# Minibinder variants against a Cytophagales PIN domain nuclease

The binder covered a largely helical surface of its target, the PIN domain nuclease of a Cytophagales toxin-antitoxin system, where hydrophobic side chains lay among charged and polar ones.

Target sequence: MPLLLDTHALLWFIGGDNQLSAQARKLIEDPSNRVMVSTISLVEMTIKIKLNKLSLKKPLNEIYRDIRSAFIEVLPISPSHLIEYQNVPLYAEHRDPFDRLIIATAVVEKPEVISLDPKFQYYKDLVDIRW

Starting 93-residue minibinder: NENGAKIPPNEFIYRTLELSDMMLDLISQEGYDKDRLQEIADKMRELYELFKGSDSMAFFLYDILIWLGDKNEDAKKVVGGIVAAYEERVRQQ

Predicted starting complex, target first:
């Protein structure tokens, strides 16, 4: 089963954080599942750290190494993702371009999206969200 | 040679981060700096050419700039100038 993690699900999984649900952890740890994170999540982390909107427990280069050690695939941004981004609805309550590109990626790649973010529920008719 | 550390190769991610850094530096400056605005606009054009003039790429990059510029009125004016310059170029082609 293809799984696409949002940025927080990734960080909670790598950090062993209990904010990740038991179901999400079981899905991510199942070796039969193809676990992915978008390259846009790495961009999001970098920019939000500079904005003081995100604080990491370890340097970003160590996060990248942990992603590889967990056998999480880093999915490159493709032209198809950017084309679909233009179709992702813009809600006044959710203007975050990083999250909206994750949604566009999920529309194209058709994974199960692993996210607790209540704002992702605005897109439940476009993508399958698990938690 | 050693196993040269391979940075994740995504030309889009590196260019987006570079653009974001230039924008954040401009926002942190006092007042409007049109030389810096021109540098950002030139970088946007470079990315546009790299992705073969894809309007989808330009659309997403402008959304990043708009989101970053939402921090204050000077930043909004800078982003507005970049968007207007890009839209005028596209209309004339």

Binder helix 1 lay along the target from Thr39 to Leu51, while helix 3 covered a patch that included target Leu82, Tyr85, Pro97, Phe98 and Arg100. All structures and outcomes were computed, and none was tested experimentally. Each variant carried binder mutations made on the best design so far and was compared with that design.

## 1. Pro8Ile/Asp63Tyr

Pro8Ile/Asp63Tyr ranked lower than the starting design. Binder Pro8, in a loop, had no lasting target contact, whereas Asp63 on helix 3 hydrogen-bonded to target Tyr85 and formed a salt bridge with target Arg100. The variant could not be placed reliably, but loss of the carboxylate was a plausible cause.

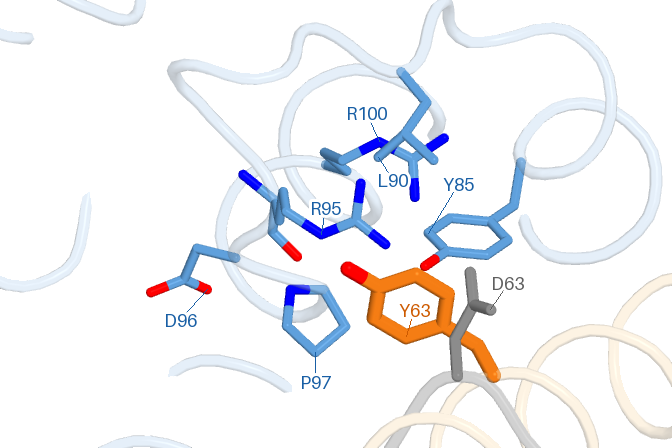
Asp63Tyr overlaid on the earlier pose near target Tyr85 and Arg100, with the old side chain gray, the new one orange and target residues blue. Here and below, any dashes link polar atoms that lie close in one sampled model; the text goes by what most predictions agree on, which may be fewer bonds.

## 2. Ile13Leu/Asp63Met

Predicted affinity decreased sharply with Ile13Leu/Asp63Met. Ile13 on binder helix 1 had rested against target Thr39 and Val43, and no dependable pose emerged after the change. Methionine cannot pair with the charge of target Arg100, although the leucine may also have contributed.

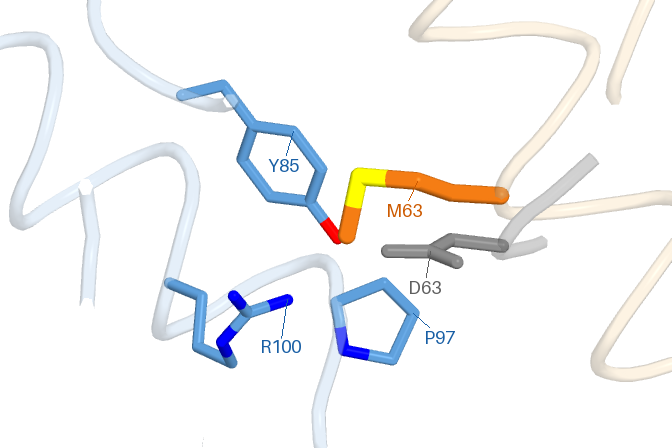
Asp63Met overlaid on the earlier pose, with target Tyr85, Pro97 and Arg100.

## 3. Phe59Trp/Asp63Tyr

The calculation strongly disfavored Phe59Trp/Asp63Tyr. Binder Phe59 had lain against target Tyr85 and Gln86, one helical turn from Asp63. Enlarging both side chains may have crowded this area while removing the salt bridge, but the new pose was too uncertain to tell.

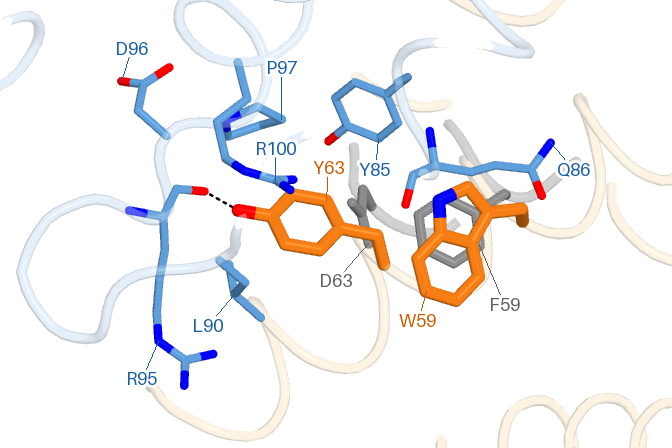
Phe59Trp/Asp63Tyr with target Tyr85, Gln86, Pro97 and Arg100.

## 4. Thr16Leu/Leu17Tyr

With Thr16Leu/Leu17Tyr, predicted affinity increased greatly, and both mutations were carried forward. On binder helix 1, Leu17 had contacted target Val43, Thr46 and Ile47, whereas Tyr17 spanned Val43, Glu44, Ile47 and Phe98. Binder Leu16 only grazed target Phe98, where threonine had made no lasting contact.

The pose shifted, bringing binder Asn10, Ile13 and Tyr14 against target Ile77, Leu101 and Val43, respectively, and drawing binder Ser20 away from target Ile47. The larger ring may have seated the helix better by linking neighboring hydrophobic patches, although neither mutation was tested alone.

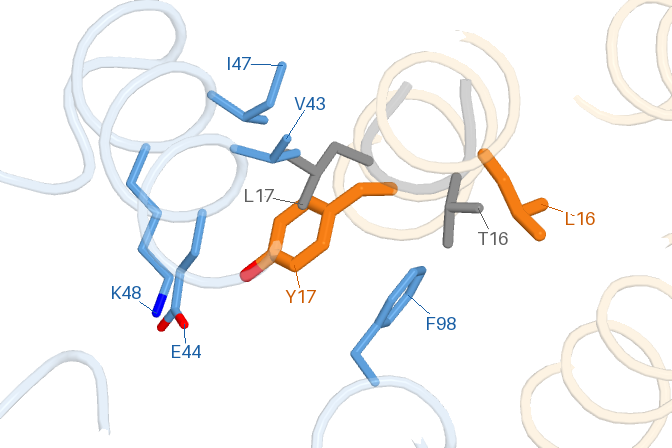
Thr16Leu/Leu17Tyr with target Val43, Glu44, Ile47 and Phe98, the old binder overlaid on the new pose.

## 5. Tyr17Lys/Asp21Glu

Tyr17Lys/Asp21Glu was predicted to destabilize the complex substantially. In the best design so far, binder Asp21 touched target Ile47 and Leu51 and paired with Lys53. Neither new residue held a target contact, and the binder shifted, regaining several contacts of the starting design. Lysine probably suited the hydrophobic surface beneath the tyrosine ring poorly.

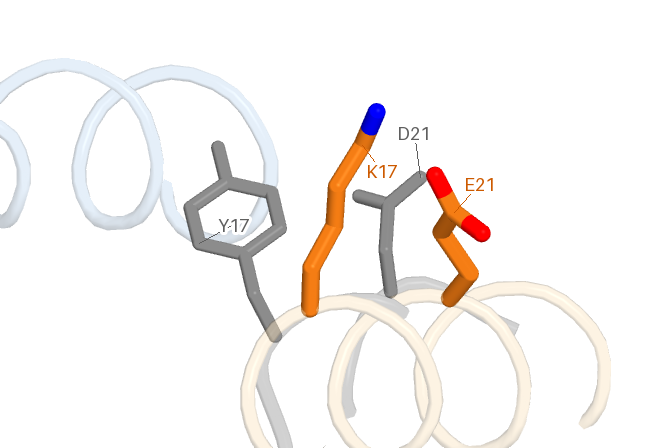
Tyr17Lys/Asp21Glu, the old binder overlaid on the new pose, with no target residue near enough to draw.

## 6. Glu18Asn/Asp63Trp

Glu18Asn/Asp63Trp ranked far lower. The mutations removed the charges that paired binder Glu18, on helix 1, with target Lys50 and binder Asp63 with target Arg100. Tryptophan also added bulk at a polar site, though without a trustworthy pose its fit remained unknown.

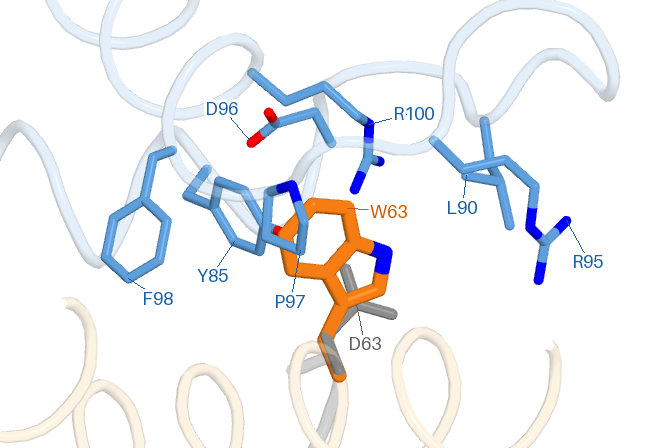
Asp63Trp overlaid on the earlier pose, with target Tyr85, Pro97, Phe98 and Arg100.

## 7. Asp25Tyr/Phe60Asn

A large decrease in predicted affinity followed Asp25Tyr/Phe60Asn. Phe60 on binder helix 3 had nestled among target Leu82, Tyr85, Pro97, Phe98 and Leu101, of which the small, polar asparagine reached only Tyr85. On helix 1, Tyr25 still touched target Lys53 but lacked the aspartate's salt bridge. Emptying the hydrophobic pocket was probably costly, though both losses could have mattered.

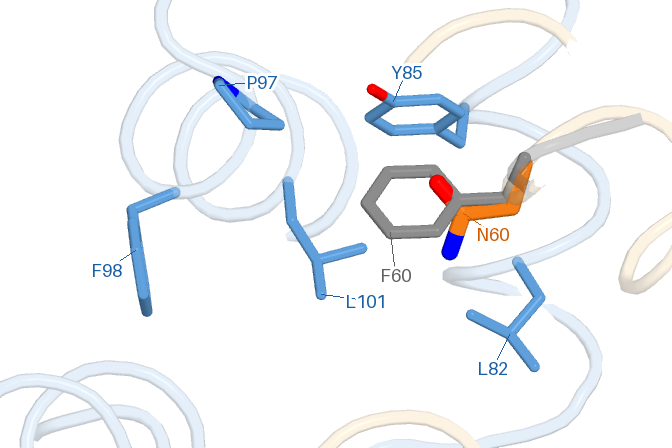
Phe60Asn with target Leu82, Tyr85, Pro97, Phe98 and Leu101.

## 8. Asn10Met/Phe60Met

Asn10Met/Phe60Met was disfavored by the calculation. Asn10 on binder helix 1 had touched target Thr39, Pro76 and Ile77 and hydrogen-bonded to the Ile77 backbone; methionine kept only Thr39. Binder Met60 retained target Tyr85, Phe98 and Leu101 but lost Leu82 and Pro97, suggesting that a flexible chain filled the pocket less fully than a ring.

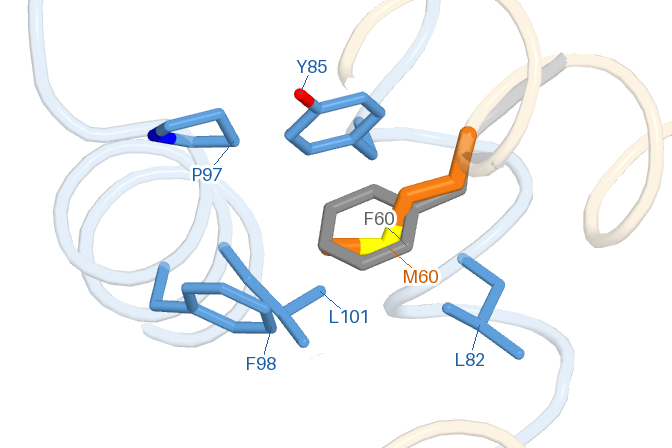
Phe60Met with target Leu82, Tyr85, Pro97, Phe98 and Leu101.

## 9. Asn10Ile/Tyr17Phe

Predicted affinity decreased steeply for Asn10Ile/Tyr17Phe. Binder Ile10 lost the backbone hydrogen bond and touched only target Thr39, while Phe17 kept the tyrosine's partners. Elsewhere, binder Ile13 left target Leu101 and binder Asp25 lost its salt bridge. The tyrosine hydroxyl may have mattered, but the contacts did not clearly explain so large a drop.

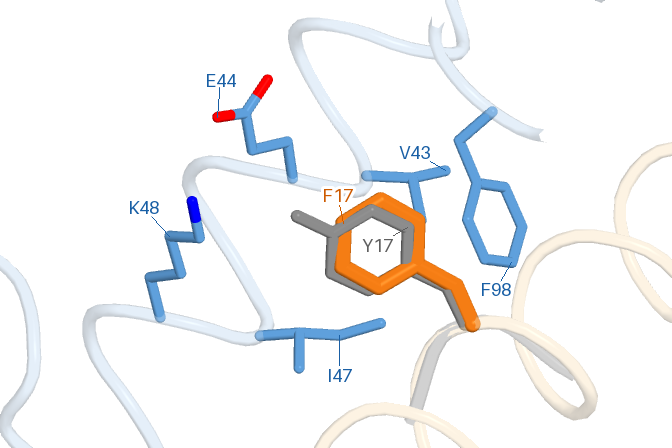
Tyr17Phe with target Val43, Glu44, Ile47, Lys48 and Phe98.

## 10. Glu18Gln/Asp63Met

Glu18Gln/Asp63Met was predicted to destabilize the complex severely. Neutral side chains replaced the binder acids that had paired with target Lys50 and Arg100, and no reliable arrangement was found. The resemblance to variant 2 pointed toward the shared Asp63Met mutation without isolating it.

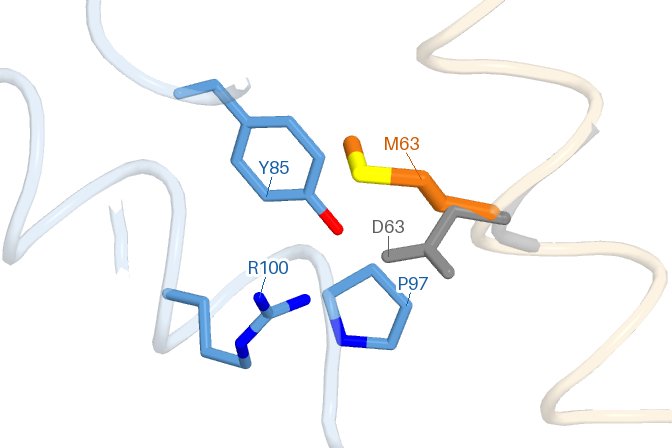
Asp63Met overlaid on the earlier pose, beside target Tyr85, Pro97 and Arg100.

## 11. Tyr14Ser/Glu18Asp

Tyr14Ser/Glu18Asp ranked much lower. On binder helix 1, Tyr14 had covered target Val43 and Ile47, and Glu18 had reached target Ile47 and Lys50. Both replacements lost contact, presumably because they were too short. The binder also moved, breaking the hydrogen bond from its Asn10 to target Ile77.

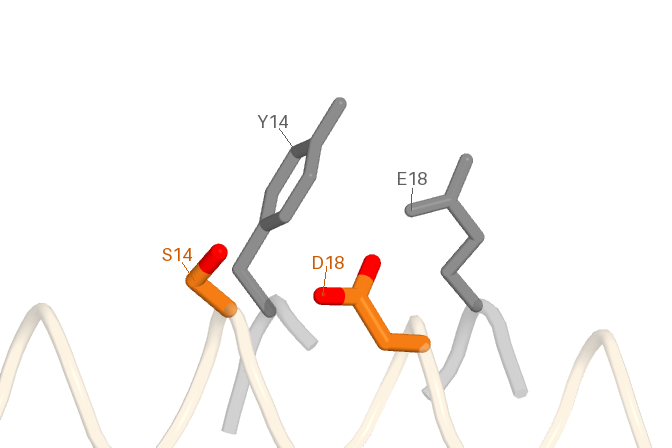
Tyr14Ser/Glu18Asp, the old binder overlaid on the new pose, with no target residue close enough to show.

## 12. Tyr17Leu/Asp63Met

Tyr17Leu/Asp63Met was heavily disfavored by the calculation. It removed both the binder ring that reached target Phe98 and the carboxylate that engaged target Tyr85 and Arg100. The resulting pose was uncertain, and either change could have contributed.

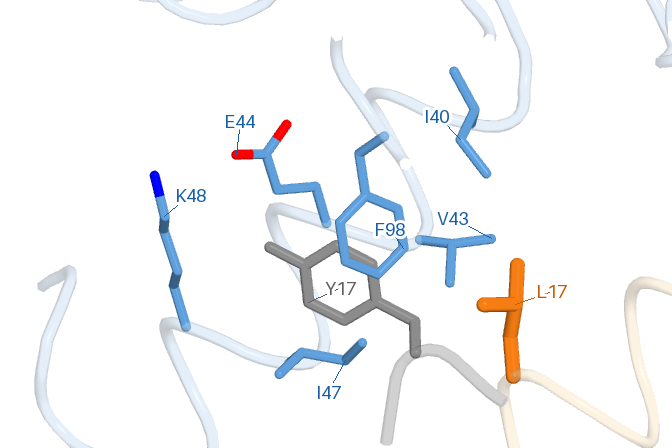
Tyr17Leu with target Val43, Glu44, Ile47 and Phe98.

## 13. Asp21Ala/Ile64Thr

Asp21Ala/Ile64Thr ranked higher, and both mutations were carried forward. Binder Ala21 gave up the salt bridge to target Lys53 and only brushed Ile47 and Leu51. On helix 3, Thr64 kept the isoleucine's contacts with target Pro97 and Phe98, and binder Ile13 and Leu16 now settled against Phe98 too. Removing a charge beside hydrophobic residues may have helped, but the two mutations were not separated.

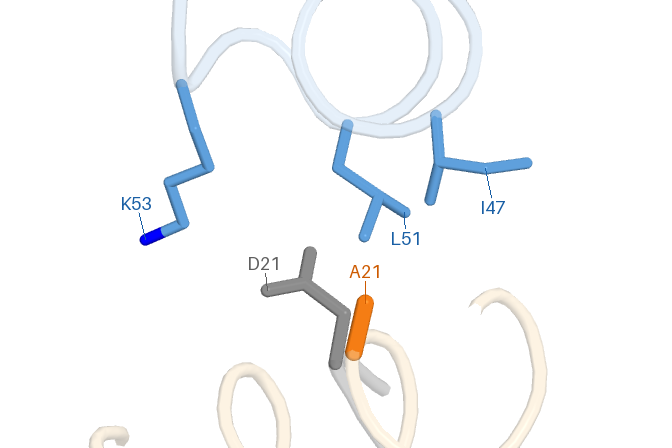
Asp21Ala with target Ile47, Leu51 and Lys53.

## 14. Tyr14Met/Glu18Tyr

Tyr14Met/Glu18Tyr left predicted affinity essentially unchanged and was not retained. Binder Met14 kept target Val43 but lost Ile47, while Tyr18 lay against target Ile47 and Lys50 without a salt bridge. Together with variant 11, this suggested that reach mattered more here than charge.

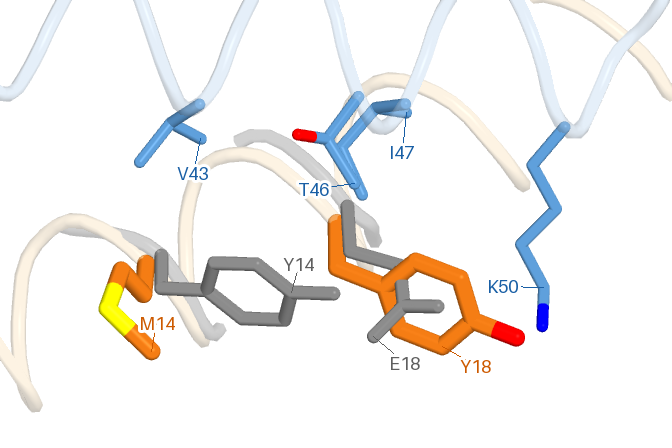
Tyr14Met/Glu18Tyr with target Val43, Thr46, Ile47 and Lys50.

## 15. Pro9Asp/Trp67Tyr

Pro9Asp/Trp67Tyr ranked about level with the best design so far, which was kept. Pro9 on binder helix 1 had touched target Ile77, Pro79 and Leu82, whereas aspartate made no persistent contact. On helix 3, Tyr67 matched the tryptophan's contacts with target Arg95, Asp96 and Pro97, so a smaller ring appeared sufficient.

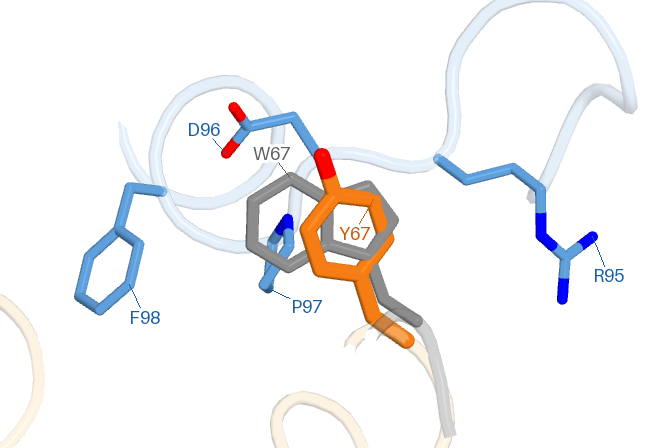
Trp67Tyr with target Arg95, Asp96, Pro97 and Phe98.

## 16. Asn10Phe/Asp25Glu

The calculation neither favored nor disfavored Asn10Phe/Asp25Glu, and it was set aside. Binder Phe10 exchanged target Pro76 and Ile77, including the backbone hydrogen bond, for Thr39 and Val43. Binder Glu25 preserved the salt bridge to target Lys53. The hydrogen bond thus seemed replaceable, and its loss alone was unlikely to explain variants 8 and 9.

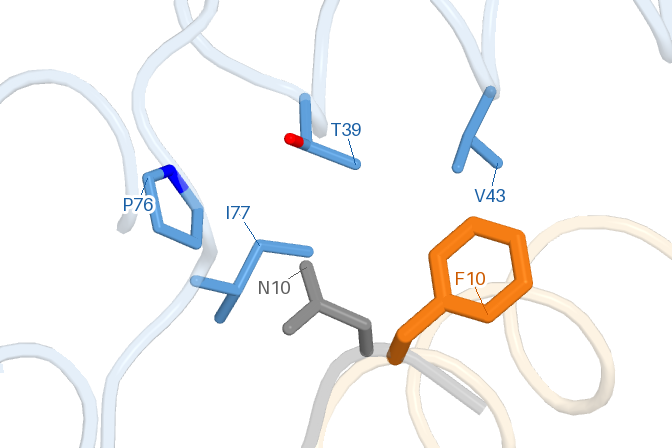
Asn10Phe with target Thr39, Val43, Pro76 and Ile77.

## 17. Trp67Tyr/Asp70Glu

Predicted affinity held roughly steady with Trp67Tyr/Asp70Glu, which was not carried forward. Binder Tyr67 again covered the target from Arg95 to Pro97, and Glu70, a turn further along helix 3, kept the aspartate's salt bridge to target Arg95. Both mutations conserved the side-chain chemistry, consistent with the similar rank.

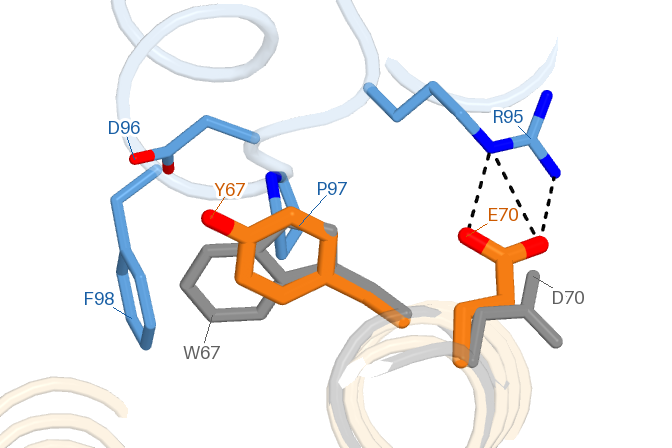
Trp67Tyr/Asp70Glu with target Arg95, Asp96, Pro97 and Phe98.

## 18. Ser20Arg/Ala21Met

Ser20Arg/Ala21Met was predicted to leave the complex about as stable as before and was not adopted. The original helix 1 residues had only skimmed the target. Binder Arg20 paired with target Asp96 and lay against Phe98, and binder Met21 reached target Ile47 and Lys48. These gains may have been offset as binder Thr64 lost target Pro97 and Phe98, and binder Pro9 lost target Leu82.

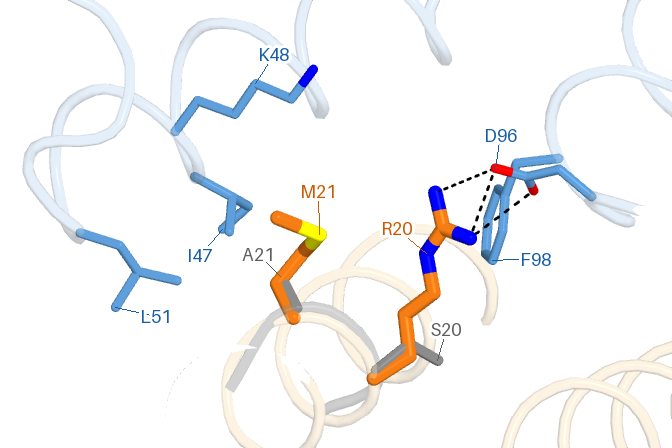
Ser20Arg/Ala21Met with target Ile47, Lys48, Leu51, Asp96 and Phe98.

## The final design

Variant 13 was the best overall. It carried Thr16Leu/Leu17Tyr/Asp21Ala/Ile64Thr and ranked far higher than the starting design, with a confidently predicted interface.

Final sequence: NENGAKIPPNEFIYRLYELSAMMLDLISQEGYDKDRLQEIADKMRELYELFKGSDSMAFFLYDTLIWLGDKNEDAKKVVGGIVAAYEERVRQQ

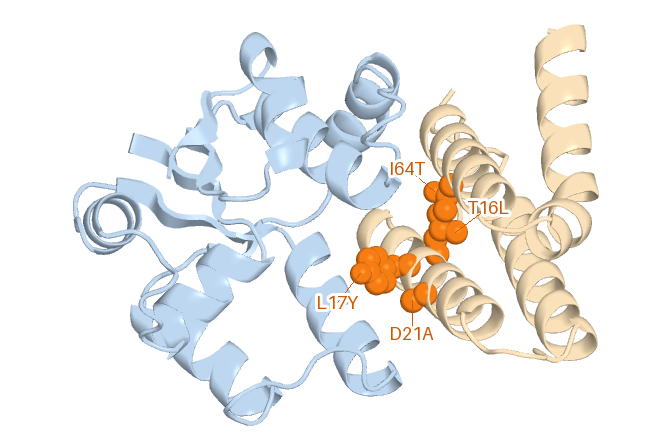
The final complex, with the target pale blue, the binder pale orange and side chains that differ from the start as orange spheres.

## What this target wants from a binder

Because mutations came in pairs, the preferences of single positions remained inferences. On binder helix 3, the predictions favored phenylalanine at position 60, in the hydrophobic pocket around target Leu82 and Phe98, and aspartate at 63, facing target Tyr85 and Arg100. Near target Arg95, either tryptophan or tyrosine served at binder position 67, and either acid at 70.

On binder helix 1, the predictions favored tyrosine at 17, reaching from target Val43 and Ile47 to Phe98, with hydrophobic Ile13 and Leu16 alongside. Positions 14 and 18 appeared to need side chains long enough to meet the target helix, and alanine at 21 was favored together with threonine at 64. Added bulk at 20 and 21 brought no predicted gain.

The clearest change to avoid was replacing binder Asp63 with a bulky neutral residue, since every such variant ranked lower and lacked a reliable pose. The predictions also disfavored variants that shortened positions 14 and 18 together, put asparagine or methionine at 60, or exchanged Tyr17 for lysine, leucine or even phenylalanine.